Antibody Fv designs against a Spirochaetota cation transporter

The target is a cation transporter from Spirochaetota, possibly just one domain of it. The site is a largely acidic stretch at its C-terminal end, running from a strand into a short helix, together with a nearby loop.

Target sequence: MKRVYVNISGMSCQGCMNIVKNTLMKVEGVVDVEVELVPGSAKIICDENVKSAQLVSSINENTSYKASLQKEEDVLEEELKE

Starting Fv: VH: QVQLQESGPGLVKPSETLSLTCTVSGGSSSRSYRNYGWIRQPPGKGLEWIGSIFYSGTTYYNPSLKSRVTISVDTSKNQFSLKMNSMTAADTAVYYCARVYVYIEYYPGPTVYVFIAYWGQGTLVTVSS VL: QSALTQPPSVSGAPGQRVAISCTGSSANIGAGNYVHWYQQLPRTAPKLLIYGNDTRLSGVPDRFSGSQSGTSASLVITGLQPEDEADYFCQSRDSSTKAEVFGTGTKVTVL

Predicted complex (target, then binder):
């Protein structure tokens, strides 16, 4: 598993956050998504084989918001144990 | 639990090439998208990073060793390897294979950071005639 | 930079506090690059203790703590135990060479 951090501009409300979350969850290999309205970001937990650029393009192509990659990191195996 | 085991010759002649293989076990055979590395430790001395290989095939080498080191991965066998040319007595060390953790910051451009999550048991390689 | 500087040894009695410094430069620790810490018990492979300056790996006792300031980092062991006798190594990325570098190592002796 890896965790991908994206910056997202244009979100203003809870409905915006749900749209982003639902869009990202449709990408094959995405396991979990946390969206934050301030500063405007998402944390995505996904399989290592998911292309991080695909996460960005799924937002940019399927919503009115703009996303960019911030950082990503491997998830420690002990963090994956419930 | 992930396990790492080094294999290869314990004795190498001066000027010859070291070839080591690391076998990854512990139920990870379906996960070919992991990152690995090699570290060495001369007897009674400190640790030296040799290099890392990412699941993409991208390699990062210690600049002091880069001219004579090759790291490769065989995802179908859950193995990765180290090849080091032109061995000398100064290369006598315990060689560790490792699973590494990668951290990437994208701004202003991608920068890759590595630390060692899991270490193998180590294998002593002696360079002697 | 080929290595981060650590004191060769530190010592303390059981229950005491010891600190291990890890000194780098503006190209590594001073560039904001994370510091990681490894423990190597006698005749064993190293193991990860602390990553990202201050985050303990699960199962590492809370008497181990890490910090970073300026061009240096520190590993502190409080309540020193006999089993803490080991070599300790720091690690960071050197941004100028684009290489991972280890510290010179510190032997902790429990008196």
């Amino acid at each position: 598993m890896k965790r991908v951090y994206v910056n997202i501009s244009g979100m203003s409300c809870q409905g915006c956050m749900n749209i982003v979350k639902n869009t990202l969850m449709k990408v094959e290999g995405v396991v979990d998504v946390e969206v934050e309205l301030v500063p405007g970001s998402a944390k995505i937990i996904c399989d290592e084989n998911v292309k991080s650029a695909q996460l960005v393009s799924s937002i940019n192509e399927n919503t009115s918001y703009k996303a960019s990659l911030q950082k990503e990191e491997d998830v420690l195996e002990e963090e994956l144990k419930e | 639990q992930v396990q790492l085991q080094e294999s290869g010759p314990g004795l190498v002649k001066p000027s010859e090439t070291l070839s080591l293989t690391c076998t990854v076990s512990g139920g990870s055979s379906s996960r070919s998208y992991r990152n690995y590395g090699w570290i060495r430790q001369p007897p009674g001395k400190g640790l030296e990073w040799i290099g890392s290989i990412f699941y993409s095939g991208t390699t990062y080498y210690n600049p002091s060793l880069k001219s004579r080191v090759t790291i490769s991965v065989d995802t179908s066998k859950n193995q990765f390897s180290l090849k080091m040319n032109s061995m000398t007595a100064a290369d006598t060390a315990v060689y560790y294979c490792a699973r590494v953790y990668v951290y990437i910051e994208y701004y202003p451009g991608p920068t890759v950071y590595v630390f060692i999550a899991y270490w193998g048991q180590g294998t002593l390689v002696t360079v002697s005639s | 930079q080929s290595a981060l500087t650590q004191p060769p040894s530190v010592s303390g009695a059981p229950g005491q506090r010891v600190a291990i410094s890890c000194t780098g430069s503006s190209a590594n620790i001073g560039a904001g690059n994370y510091v990681h810490w490894y423990q190597q018990l006698p005749r064993t492979a190293p193991k990860l203790l602390i990553y990202g300056n201050d985050t303990r790996l699960s199962g590492v006792p809370d008497r181990f703590s890490g910090s970073q300031s300026g061009t240096s980092a520190s590993l502190v062991i409080t309540g020193l135990q006999p089993e803490d006798e080991a070599d300790y190594f720091c690690q960071s990325r050197d941004s100028s060479t684009k290489a991972e570098v280890f510290g010179t190592g510190t032997k902790v002796t429990v008196l």

All structures and binding effects here are computed, and none is measured. Numbering is sequential along each chain. Binder residues are marked VH or VL, and unmarked residues belong to the target. Each round alters the template, the best design so far.

At the start, CDR-H3 lies along the target strand, with VH Val102, VH Ile104 and VH Tyr106 making backbone-to-backbone hydrogen bonds to Asp74, Glu72 and Gln70 respectively.

Round 1. All told, the VH p.Tyr101Arg variant is predicted to bind more strongly, and becomes the template. In CDR-H3, tyrosine packs against Asp74, Val75 and Leu76. Arginine keeps the Asp74 and Leu76 packing, hydrogen-bonds to the Asp74 backbone and forms salt bridges with Asp74 and Glu79. The pose shifts, pairing VH Arg34 with Glu48 and VH Arg99 with Asp74. Positive charge probably suits this acidic patch.

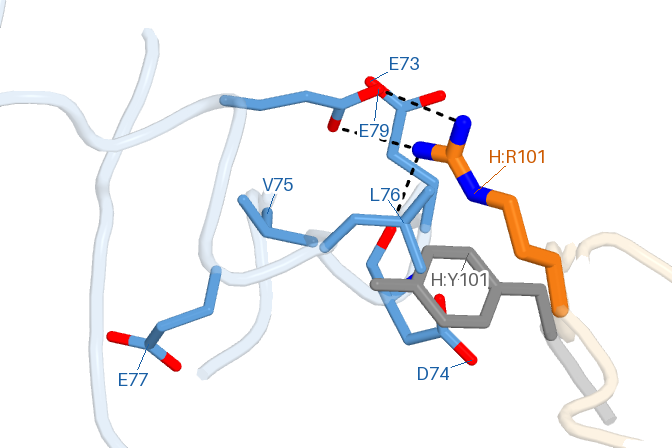
VH p.Tyr101Arg beside Asp74, Leu76 and Glu79, with the old side chain gray, the new one orange and target residues blue. In every panel, a dashed line is a polar contact in that particular model; the description keeps to bonds found in a majority of the models.

Round 2. Summary for VH p.Asn35Tyr/p.Arg101His/p.Tyr106Met: a large predicted setback. No reliable pose emerges. The changes remove the VH Asn35 side chain that hydrogen-bonds to Asp74, the arginine that pairs with two acids, and the ring lying along Leu69 to Glu72. Their effects cannot be separated.

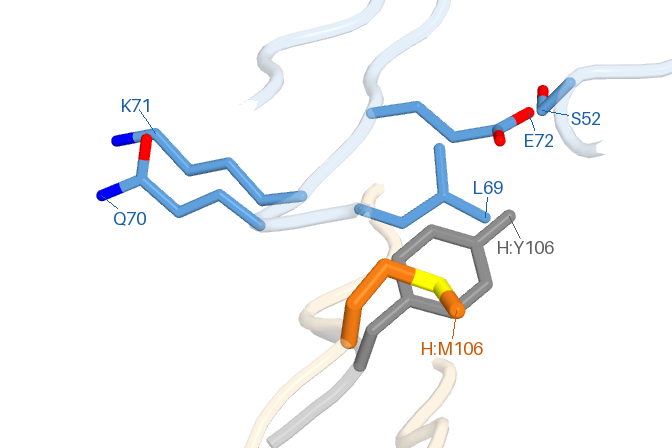
VH p.Tyr106Met, overlaid on the template's pose, near Leu69 to Glu72.

Round 3. If VH p.Tyr55Arg/p.Arg101Tyr/p.Val102Leu is tested, it is expected to come out behind the template. In CDR-H2, VH Arg55 keeps tyrosine's contact with Glu48 and gains a salt bridge to Asp74, but sits near the like-charged Lys2. VH Leu102 preserves the backbone bonds. The salt bridges from VH 101 and VH Arg99 disappear, which may outweigh the gain.

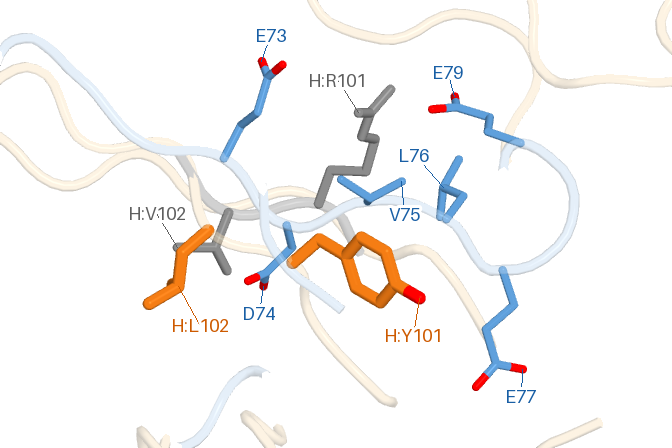
VH p.Arg101Tyr/p.Val102Leu beside Glu73 to Glu77 and Glu79.

Round 4. VH p.Ser29Asp/p.Arg31Leu/p.Tyr118Glu rates as a heavy loser for predicted binding. The complex cannot be modelled with confidence. Neither CDR-H1 position has a steady contact in the template, whereas VH Tyr118 in CDR-H3 packs against Leu76 and hydrogen-bonds to Glu78. All three changes make the binder more negative, plausibly a liability against this site.

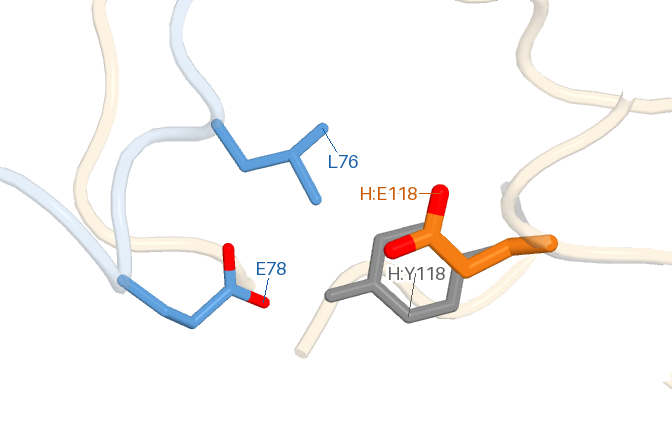
VH p.Tyr118Glu, overlaid on the template's pose, near Leu76 and Glu78.

Round 5. Owing to VH p.Tyr118Pro, the modelled complex weakens greatly. There is no dependable pose. Proline cannot reproduce tyrosine's reach to Leu76 and Glu78 and also restricts the backbone; either could matter in this template.

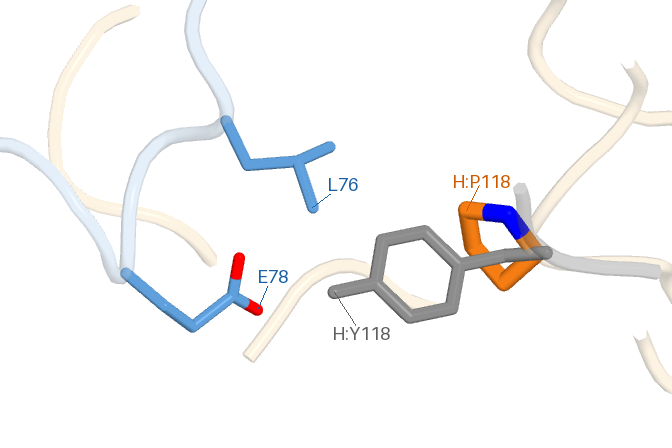
VH p.Tyr118Pro near Leu76 and Glu78.

Round 6. Relative to the template, VH p.Tyr55Phe/p.Arg101Gly/p.Glu105Asp weakens the predicted association. VH Gly101 has no side chain for salt bridges and only grazes Asp74, while VH Phe55 loosens from Glu48. VH 105 stays peripheral. The pose shifts, and Asp74 also loses VH Asn35 and VH Arg99, suggesting that this acid is left short of partners.

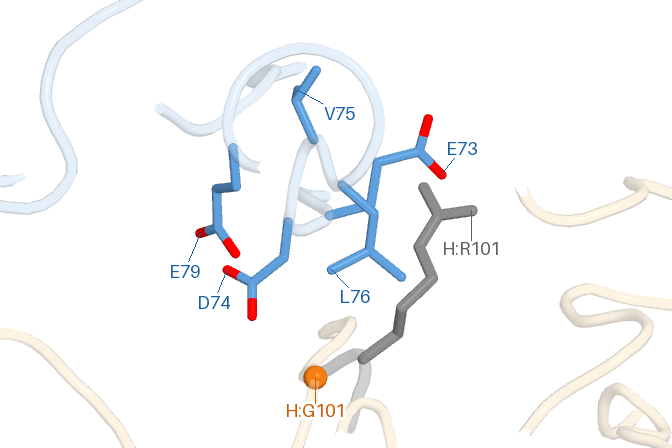
VH p.Arg101Gly beside Asp74, Leu76 and Glu79.

Round 7. All told, the VH p.Arg99Gly/p.Val100Leu/p.Arg101Phe/p.Val102Leu variant is predicted to bind much more weakly. VH Phe101 packs along Glu73 to Leu76, VH Leu100 remains marginal and VH Leu102 keeps the backbone bonds. Both CDR-H3 arginines that pair with Asp74 are gone, however, and packing apparently does not compensate.

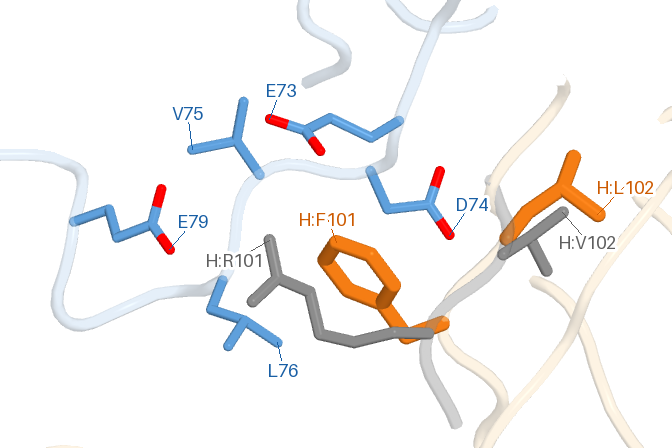
VH p.Arg101Phe/p.Val102Leu beside Glu73 to Leu76 and Glu79.

Round 8. Summary for VH p.Asn35Ser/p.Ile104Leu/p.Tyr106Met: a large predicted setback. No convincing pose is found. In the template these residues hold Asp74, Glu72 and the start of the strand. Leucine branches differently from isoleucine, and methionine lacks the hydroxyl for Glu72, so the strand pairing may lose support.

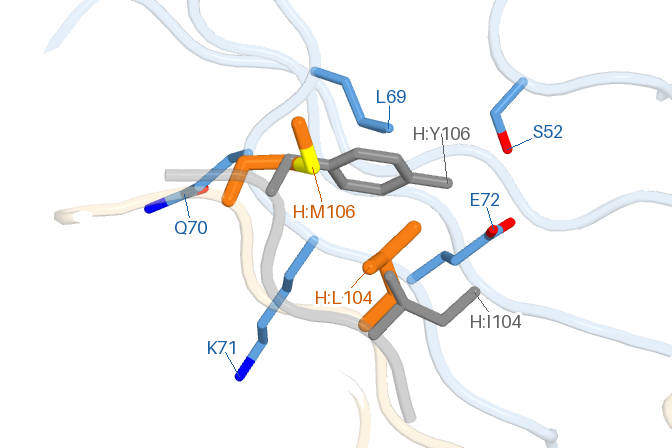
VH p.Ile104Leu/p.Tyr106Met near Leu69 to Glu72.

Round 9. If VH p.Arg101Tyr/p.Tyr103Ile with VL p.Thr55Glu/p.Ser58Ala is tested, it is expected to come out ahead, so it becomes the template. VH 101 trades its salt bridges for packing on Asp74 to Leu76. VH Ile103 rests on Lys71, where tyrosine rests on Glu73. In CDR-L2, VL Ala58 newly touches Glu78, while VL Glu55 makes no steady contact. VH Tyr33 regains its starting contacts with Glu48 and Asn49. Isoleucine's preference for strands may help, but no change is isolated.

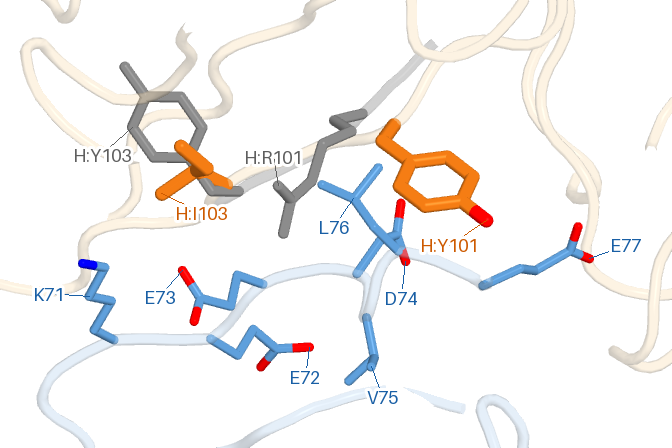
VH p.Arg101Tyr/p.Tyr103Ile along Lys71 to Glu77.

Round 10. VH p.Ile103Asn rates as a heavy loser for predicted binding. This single change leaves no trustworthy pose. Isoleucine packs against Lys71 from between two strand-pairing residues, and the polar asparagine, a poor strand former, probably supports that arrangement less well.

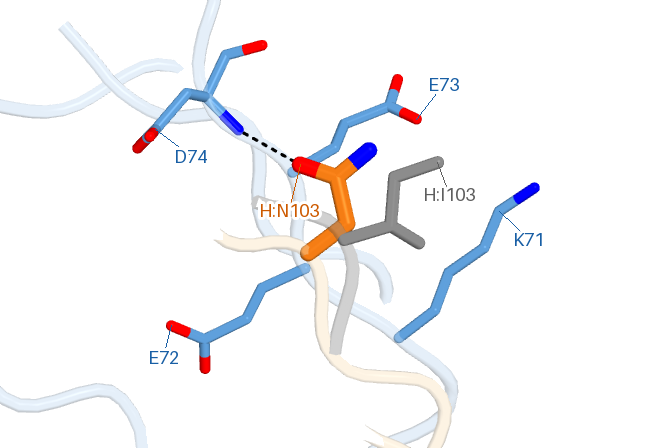
VH p.Ile103Asn near Lys71 to Asp74.

Round 11. Owing to VH p.Tyr33Phe/p.Tyr101Glu/p.Ile103Asn/p.Ile104Phe, the modelled complex weakens greatly. Its pose is uncertain. VH Asn103 could suffice to explain this, given round 10. Glutamate beside Asp74 may add repulsion, while the phenylalanines, at positions facing Glu48 and Glu72, cannot be judged separately.

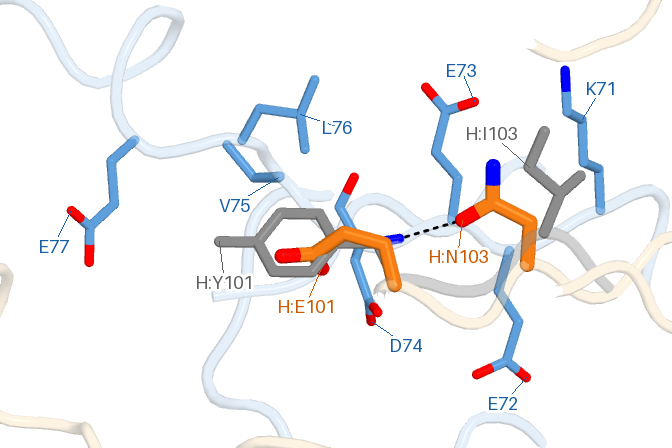
VH p.Tyr101Glu/p.Ile103Asn along Lys71 to Glu77.

Round 12. Relative to the template, VH p.Tyr33Arg leaves the predicted association about the same, and is not kept. This CDR-H1 position exchanges packing against Glu48 and Asn49 for a backbone hydrogen bond with Glu48. No salt bridge forms, suggesting that added positive charge is not enough in itself.

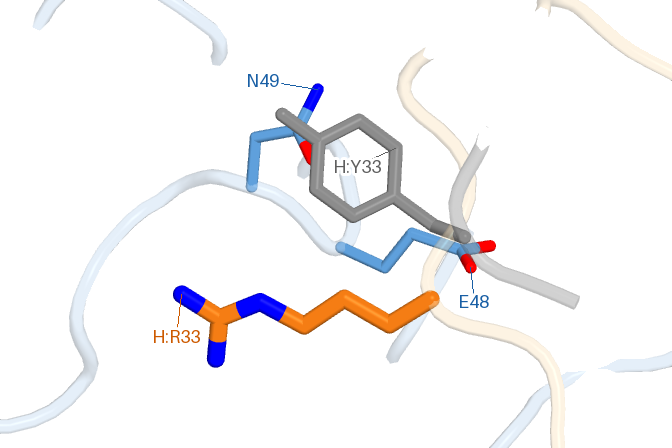
VH p.Tyr33Arg beside Glu48 and Asn49.

Round 13. All told, the VH p.Ser29Asn/p.Tyr101Arg/p.Tyr118Pro variant is predicted to bind more strongly, and becomes the template. VH Arg101 restores the hydrogen bond to the Asp74 backbone and the salt bridge to Glu79. VH Asn29 has no steady contact. The pose shifts, moving framework residue VL Tyr51 from Leu76 to Glu73, and VL Leu57 from Leu76 to Glu79. VH Pro118 only brushes Leu76; unlike in round 5, it replaces a tyrosine that is already scarcely engaged, which may explain why it is tolerated.

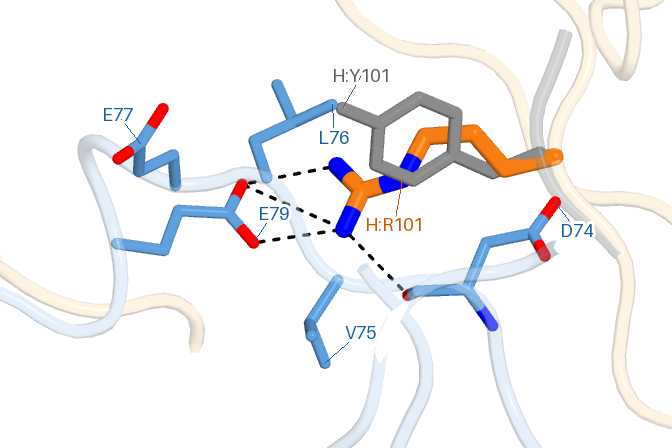
VH p.Tyr101Arg beside Asp74, Leu76 and Glu79.

Round 14. Summary for VH p.Arg101Ile/p.Val102Ile/p.Tyr106Asp: a large predicted setback. No pose is well defined. VH Ile101 cannot pair with Glu79, and VH Asp106 puts a short acid where tyrosine hydrogen-bonds to Glu72, plausibly causing repulsion. The effect of enlarging strand-pairing VH 102 is unknown.

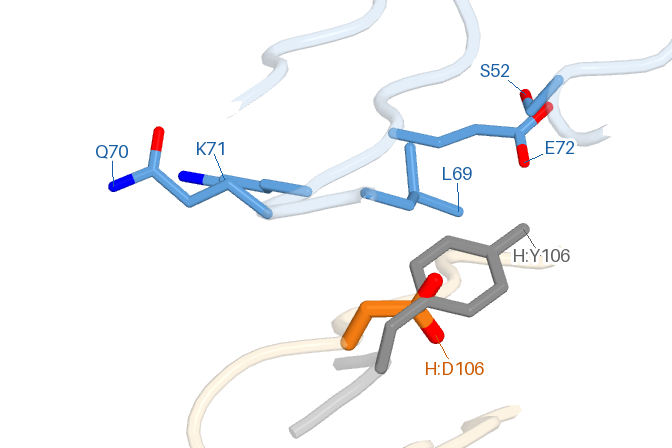
VH p.Tyr106Asp near Leu69 to Glu72.

Round 15. If VH p.Arg31Ser/p.Arg101Tyr/p.Ile103Leu/p.Glu105Asp is tested, it is expected to come out behind the template. VH Tyr101 hydrogen-bonds to the Glu77 backbone but forfeits the Glu79 salt bridge. The other three positions make little or no contact before or after. The pose shifts and VL Tyr51 and VL Leu57 lose Glu73 and Glu79, which a new salt bridge from VH Arg99 to Glu77 seemingly fails to offset.

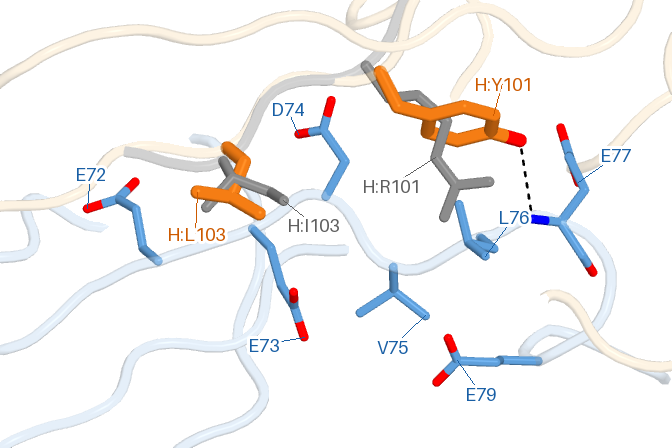
VH p.Arg101Tyr/p.Ile103Leu along Glu72 to Glu77 and Glu79.

Round 16. VH p.Arg101His with VL p.Tyr51Val/p.Ala58Val rates as a heavy loser for predicted binding. VH His101 still packs against Asp74 and Leu76 but loses arginine's polar contacts. VL Val51 no longer reaches Glu73, and both VL Val58 and VL Leu57 loosen from Glu79. Losing partners for these two acids probably contributes.

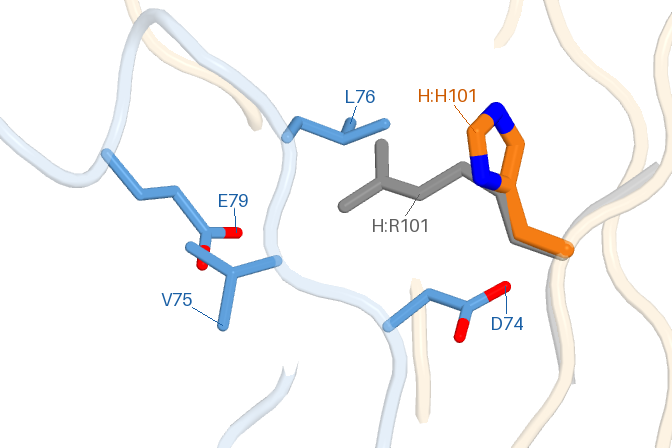
VH p.Arg101His beside Asp74, Leu76 and Glu79.

Round 17. Owing to VH p.Ile103Thr, the modelled complex weakens. Threonine packs against Lys71 and Glu73, whereas isoleucine only skims Glu72 and Glu73 in this template, and VH Val102 loses one backbone hydrogen bond with Asp74. The contacts do not clearly explain the result; as with asparagine, a smaller, more polar side chain may support the loop less well.

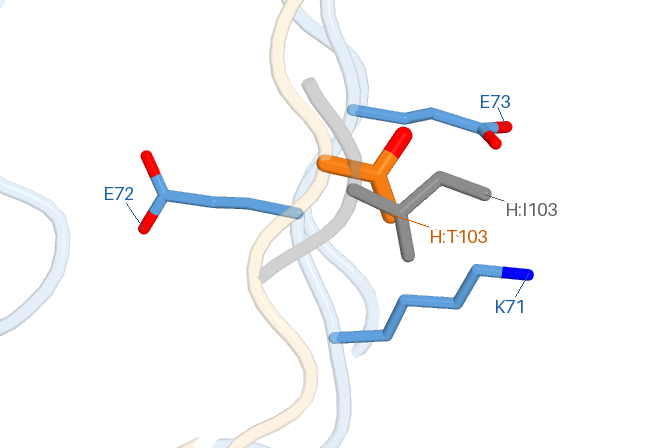
VH p.Ile103Thr near Lys71, Glu72 and Glu73.

The best design is that of round 13, carrying VH p.Ser29Asn/p.Tyr101Arg/p.Tyr103Ile/p.Tyr118Pro and VL p.Thr55Glu/p.Ser58Ala. It is predicted to bind far better than the start, with a confidently modelled interface.

Final Fv: VH: QVQLQESGPGLVKPSETLSLTCTVSGGSNSRSYRNYGWIRQPPGKGLEWIGSIFYSGTTYYNPSLKSRVTISVDTSKNQFSLKMNSMTAADTAVYYCARVRVIIEYYPGPTVYVFIAPWGQGTLVTVSS VL: QSALTQPPSVSGAPGQRVAISCTGSSANIGAGNYVHWYQQLPRTAPKLLIYGNDERLAGVPDRFSGSQSGTSASLVITGLQPEDEADYFCQSRDSSTKAEVFGTGTKVTVL

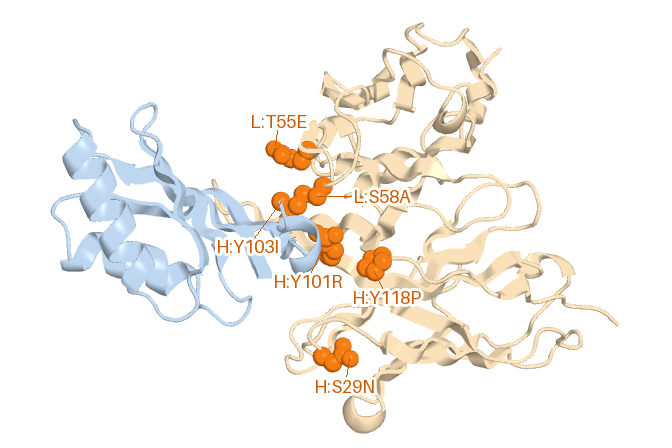
The whole final complex, with the target pale blue, the binder pale orange and side chains that differ from the start as orange spheres.

The predictions favor a CDR-H3 that pairs backbone to backbone with the target strand through VH Val102, VH Ile104 and VH Tyr106. They favor arginine at VH 101, reaching Asp74 and Glu79, although tyrosine works in one combination, and isoleucine over asparagine or threonine at VH 103. Every variant lacking VH Tyr106 fares much worse, though each carries other changes too. Around this core, VL Tyr51 hydrogen-bonds to Glu73, VL Leu57 and VL Ala58 pack against Glu79, and VH 33 accepts tyrosine or arginine beside Glu48. The predictions argue against new acids facing the site, small polar residues at VH 103, and removing partners of Asp74 or Glu79 without compensation. Proline at VH 118 is context dependent, and seems best avoided while the tyrosine there holds Leu76 and Glu78.